The binder covered a surface of the THUMP-like domain-containing protein from Chloroflexota that comprised a helical stretch, with both aliphatic and polar side chains, and a nearby loop bearing a proline and a phenylalanine. The binder was a nanobody (VHH) of 119 residues, numbered here sequentially along its chain, as is the target. All structures and binding effects described are model predictions, not experimental findings.

Target sequence: MVPHRISDPGSFLYEPDPAVIRSGLVTTLAEMLNASQMDPDIAYLTSETHSTTPFVRVWTIEDWFPFQLKRLRAYCYQHQIGHVTVKKRGSPIDPDYLIHQLRLKGDQECVLVLTHLRGEPIVTICKRV

Starting nanobody sequence: QVQLVESGGGLVQAGGSLRLSCAASGSDFTIKAAGWYRQAPGKQRELVAAILGEDLTAYADSVKGRFTISRDNAKNTVYLQMNSLKPGDTAVYYCNLLLPIRGSSYSYWGQGTQVTVSS

Initially, binder Leu52 and Leu56 in CDR2 lay against the helical stretch, and Lys32 in CDR1 hydrogen-bonded to the backbone of target Met32. Binder Ala33 and Ala50 met target Phe55, while Tyr37, Asn96 and Trp109 surrounded target Pro54. Framework Asp61 formed a salt bridge with target Arg22. Each round was compared with the reference, the best design up to that point.

In round 1, with Leu52Ser+Asn96Ile, the binder was predicted to hold the target far less firmly. Binder Leu52 had rested on target Leu25, Thr28, Leu29 and Met32, and Asn96 in CDR3 on target Pro54, but the variant could not be placed reliably. A small polar serine probably left the greasy helical patch uncovered, although the two replacements were not separated.

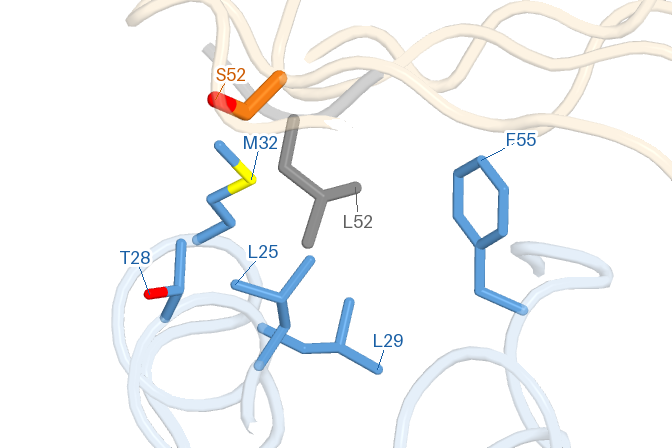
Leu52Ser, laid onto the earlier pose, beside target Leu25, Thr28, Leu29, Met32 and Phe55, with the old side chain gray, the new one orange and target residues blue. Here and below, any dashes link polar atoms that lie close in one sampled model; only those that persist from model to model count as bonds in the text.

In round 2, the Asn96Leu+Leu98Ile form performed better than the reference in the predictions. Leu96 kept the contact with target Pro54 and added Phe55, and Ile98 settled on Phe55, whereas Leu98 had only grazed target Thr53. Binder Leu47 also reached Phe55, while Ala33 shifted from it to target Met32. Enclosing the aromatic ring with nonpolar side chains plausibly explained the gain, and both replacements were carried forward.

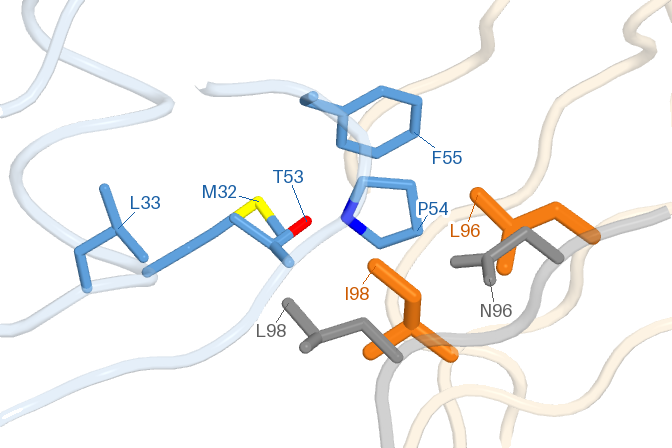
Asn96Leu+Leu98Ile with target Met32, Leu33, Thr53, Pro54 and Phe55.

In round 3, following Asp28Thr+Ile98Leu, the target was expected to be bound less well. Binder position 28 in CDR1 made no lasting contact with either side chain. Leu98 gave up target Phe55 and merely brushed Met32, suggesting that the branching of isoleucine suited the ring better. The reference was retained.

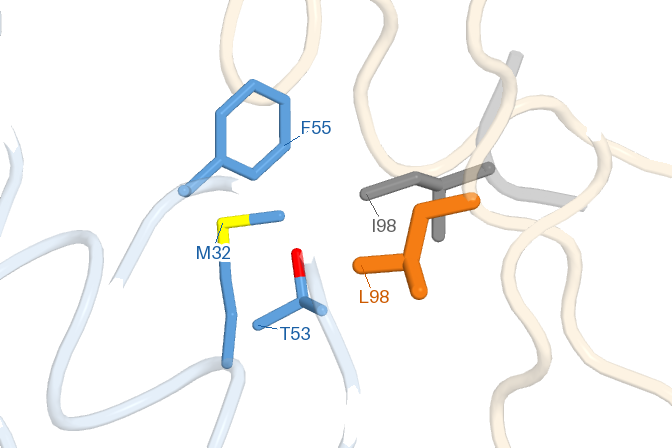
Ile98Leu with target Met32, Thr53 and Phe55.

In round 4, upon Ala58Ser, the modelled complex formed far less readily. Binder Ala58 in CDR2 had lightly touched target Ala19, Val20, Ser23 and Leu25, but the nanobody now adopted a different pose, with Ser58 against target Pro54 and Phe55. The original, largely nonpolar niche may have been unable to accommodate a hydroxyl.

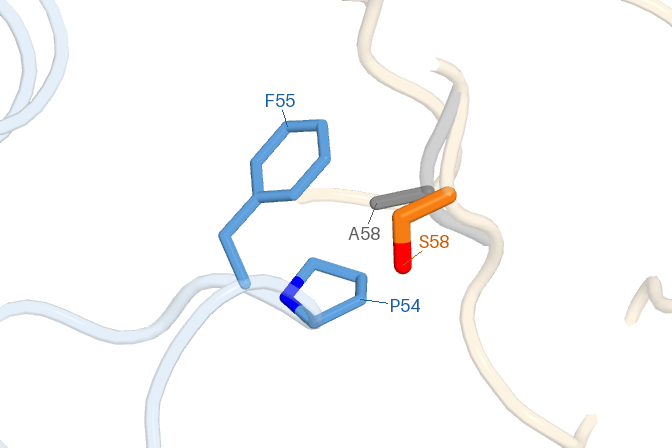
Ala58Ser with target Pro54 and Phe55, the old binder laid onto the new pose.

In round 5, with Ala33Leu+Thr57Met, the predicted hold on the target was much weaker. Binder Ala33 had lain against target Met32, and Thr57 had skimmed target Ser23 and Leu25. No dependable pose emerged. Both replacements added bulk, so crowding was a likely cause, though it could not be assigned to either one.

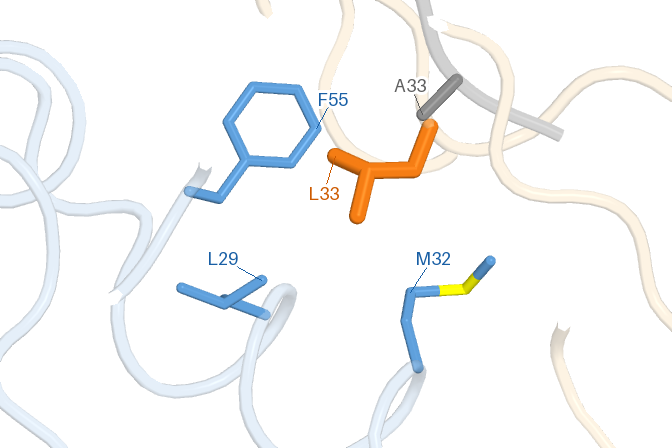
Ala33Leu with target Leu29, Met32 and Phe55.

In round 6, the Tyr59Ile form was computed to outperform the reference. Binder Tyr59 in CDR2 had made only glancing contact with target Ala19 and Ser23, whereas Ile59 hydrogen-bonded to Ser23 through its backbone. Binder Ala58 came to rest on target Val20, and Ala33 regained Phe55. Since the new bond involved the main chain, isoleucine probably acted by letting this segment seat more closely. This variant became the reference.

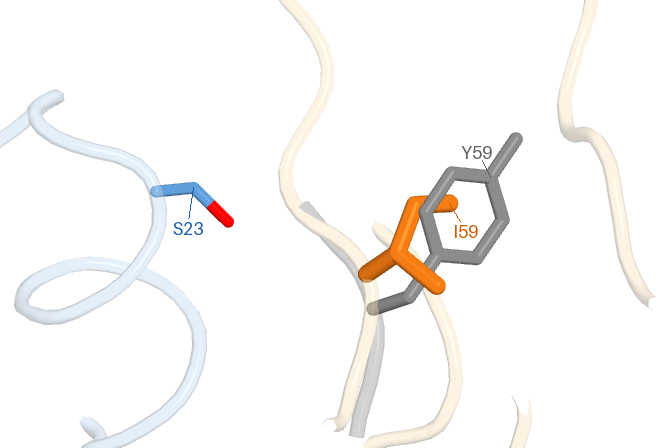
Tyr59Ile with target Ser23.

In round 7, following Leu52Val, the target was predicted to be bound far less well. In the reference, binder Leu52 spanned target Leu25, Thr28, Met32 and Phe55, and with valine no pose could be assigned with confidence. Nonpolar character alone was apparently insufficient, and the side chain also needed the reach to bridge helix and loop.

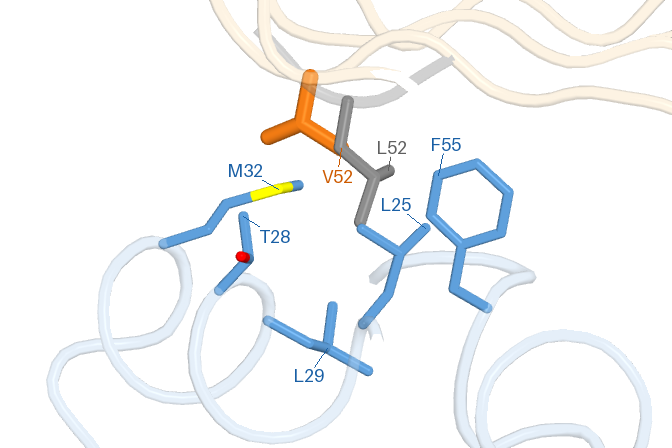
Leu52Val with target Leu25, Thr28, Leu29, Met32 and Phe55.

In round 8, upon Ser107Ala, the complex was expected to form much less readily. This CDR3 position lay against target Pro54 both before and after, so the contacts did not explain the loss. The serine had hydrogen-bonded to the backbone of target Thr52 in the starting design, hinting at a role for its hydroxyl, but that bond was not evident in the reference.

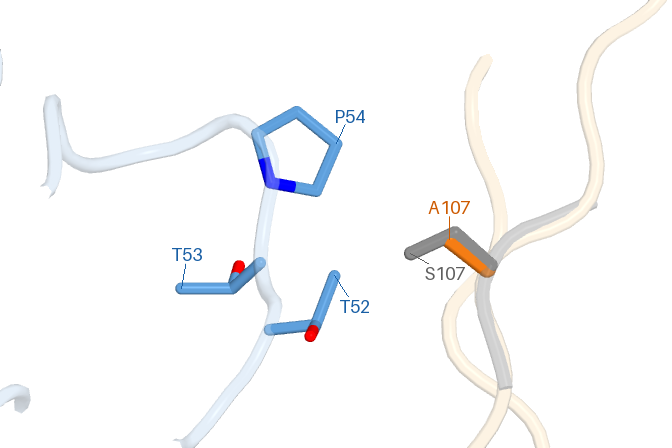
Ser107Ala with target Thr52, Thr53 and Pro54.

In round 9, with Ala34Val, the binder held the target less firmly in the model. Binder Ala34 in CDR1 had been at the fringe of target Phe55, and Val34 made no persistent contact. Binder Tyr37 gained Phe55 and Leu47 gained target Ala19, leaving the decline without a clear explanation.

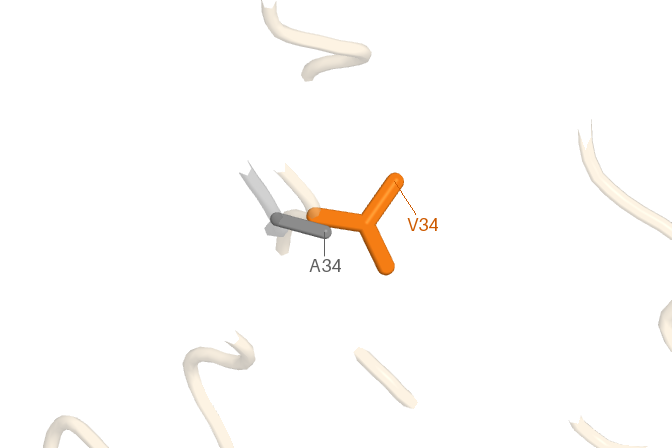
Ala34Val, with no target residue near enough to be drawn.

In round 10, the Thr30Ser+Ile98Leu form was predicted to perform worse than the reference. Binder position 30 in CDR1 stayed clear of the target. Leu98 again left target Phe55, only grazing Met32 and Thr53, and the bond from binder Ile59 to target Ser23 disappeared. A second decline involving Leu98 pointed to that replacement, although it was not tested alone.

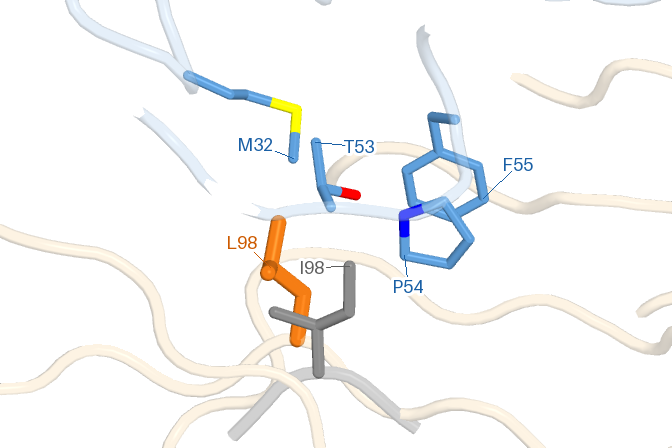
Ile98Leu with target Met32, Thr53, Pro54 and Phe55.

In round 11, following Ala58Leu, computed binding fell far below that of the reference. The methyl group of binder Ala58 had sat on target Val20, and the leucine variant had no reliable placement. The niche probably lacked room for a larger side chain, even a nonpolar one.

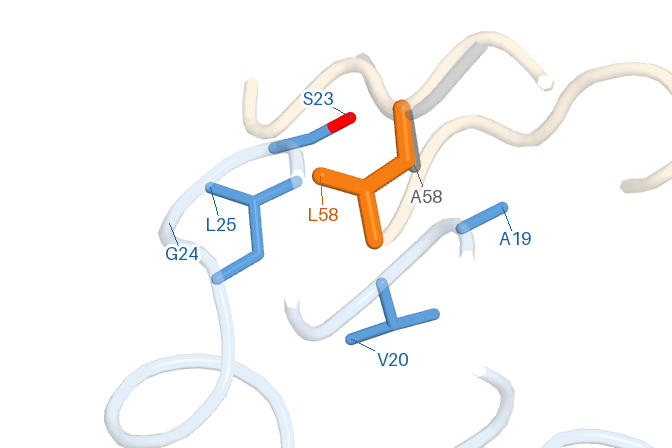
Ala58Leu, laid onto the earlier pose, with target Ala19, Val20, Ser23, Gly24 and Leu25.

In round 12, upon Ala34Phe, the complex was predicted to form about as readily as before, and the reference was kept. Like alanine, binder Phe34 scarcely met target Phe55. Binder Tyr37 and Leu47 gained the same contacts as with valine, so these did not distinguish the outcomes, and size alone could not account for the earlier decline.

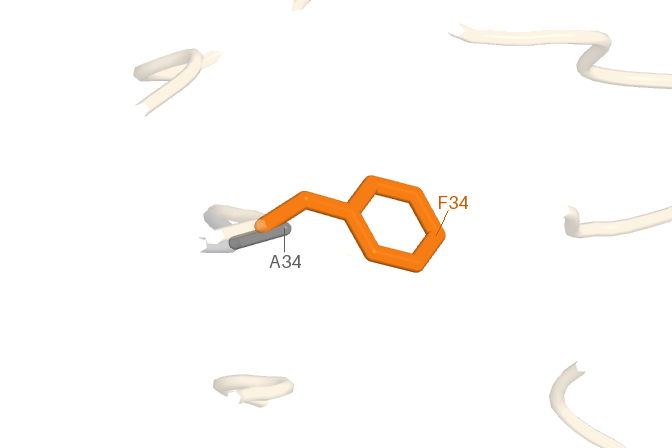
Ala34Phe, with no target residue within drawing distance.

In round 13, with Leu52Phe, the binder was expected to hold the target about as firmly. Phe52 preserved the contacts with target Leu25, Thr28, Met32 and Phe55 and added Val20, but binder Ala33 and Ile98 both lost Phe55. The ring seemed to fill the patch at the expense of other contacts, and leucine was retained.

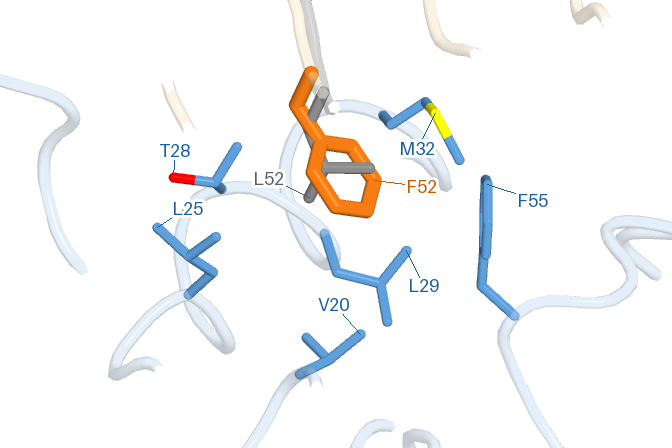
Leu52Phe with target Val20, Leu25, Thr28, Leu29, Met32 and Phe55.

In round 14, the Ala50Trp form performed far worse than the reference in the predictions. Binder Ala50 in CDR2 had lain directly against target Phe55, and the variant yielded no trustworthy pose. The bulky indole presumably competed for the space that the target's ring occupied.

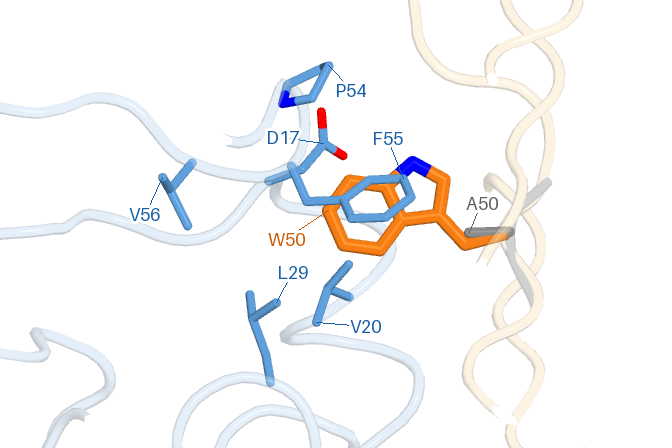
Ala50Trp, laid onto the earlier pose, with target Asp17, Val20, Leu29, Pro54, Phe55 and Val56.

In round 15, following Leu56Ala, the target was predicted to be bound better. Binder Leu56 had touched target Leu25 and Thr28, whereas Ala56 kept only Leu25, and binder Leu52 lost target Met32. These losses did not explain the gain, though a smaller side chain may have eased the fit of CDR2 against the helix. The replacement was carried forward.

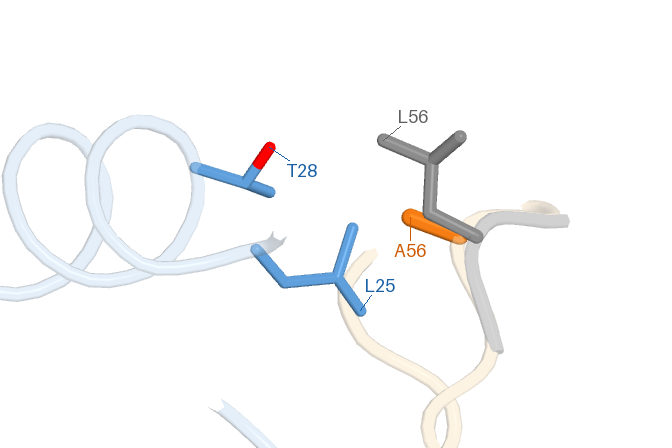
Leu56Ala with target Leu25 and Thr28.

In round 16, upon Ala58Phe, the modelled complex formed much less readily. The contact of binder Ala58 with target Val20 gave way to an uncertain pose. Together with the serine and leucine results, this suggested a site that required both small size and nonpolar character.

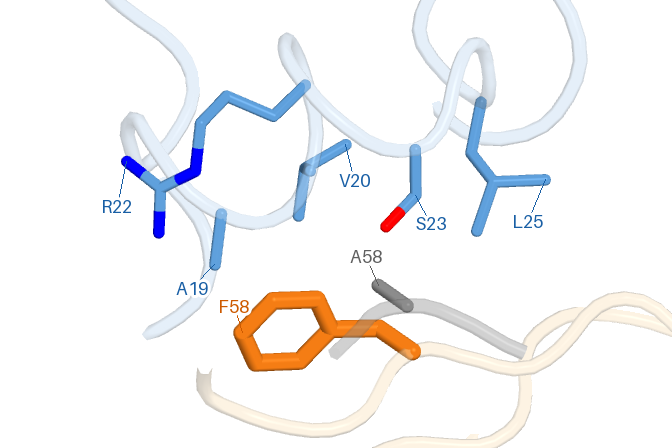
Ala58Phe with target Ala19, Val20, Arg22, Ser23 and Leu25.

In round 17, with Ala50Val+Ile98Met, the binder was computed to hold the target far less firmly. Val50 still met target Phe55, but Met98 moved from that ring to target Met32. Binder Leu47 also lost Phe55, and Ile59 lost its bond to target Ser23. New contacts from binder Tyr37 to target Pro54 and Leu52 to Met32 evidently did not compensate. Disturbed packing around Phe55 was the probable cause, and either replacement could have contributed.

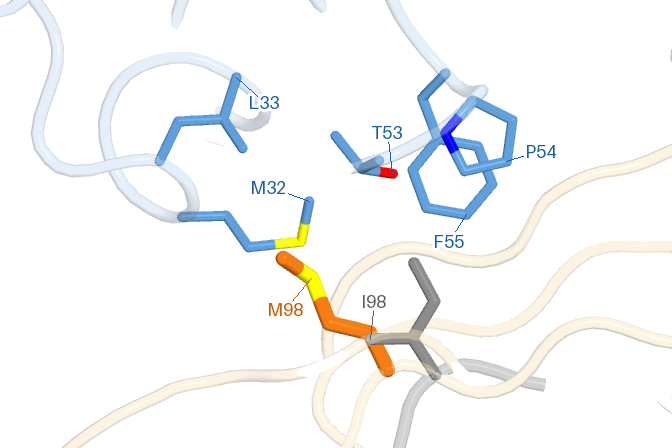
Ile98Met with target Met32, Leu33, Thr53, Pro54 and Phe55.

The best design overall was that of round 15, which carried Leu56Ala+Tyr59Ile+Asn96Leu+Leu98Ile. It was predicted to bind far better than the starting nanobody, with a confidently modelled interface.

Final nanobody sequence: QVQLVESGGGLVQAGGSLRLSCAASGSDFTIKAAGWYRQAPGKQRELVAAILGEDATAIADSVKGRFTISRDNAKNTVYLQMNSLKPGDTAVYYCLLILPIRGSSYSYWGQGTQVTVSS

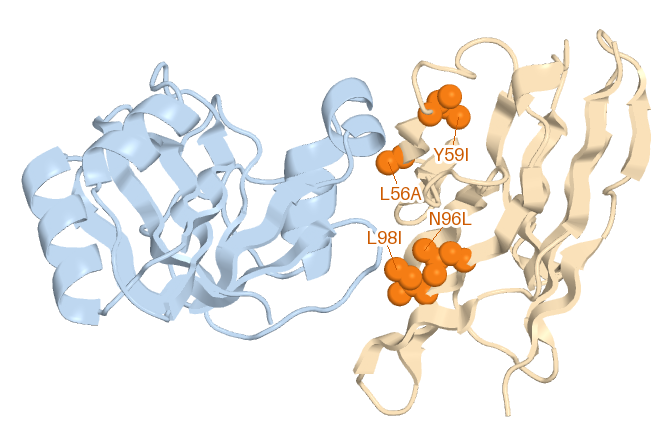
The whole final complex, with the target pale blue, the binder pale orange and side chains that differ from the start as orange spheres.

The predictions favored a close nonpolar enclosure of target Pro54 and Phe55. Binder Leu96 touched both, Ile98 and Leu47 met the phenyl ring, and the small Ala33 and Ala50 appeared to leave room for it. Binder Trp109 and Ser107 flanked Pro54, with serine strongly preferred to alanine. On the helical side, the predictions favored a large hydrophobic residue, leucine or phenylalanine, at binder position 52, alanine at 56 against target Leu25, and alanine at 58 against target Val20. Polar anchors came from the backbone of binder Ile59 to target Ser23, from binder Tyr37 to the backbone of target Pro54, and from binder Asp61 to target Arg22.

The predictions disfavored shortening binder residue 52, adding bulk or polarity at 58, and placing tryptophan at 50 or valine at 34. Paired replacements also argued, less conclusively, against enlarging residue 33 or exchanging Ile98 for leucine or methionine. Overall, this surface favored side chains matched to the available space over those that simply added hydrophobic bulk.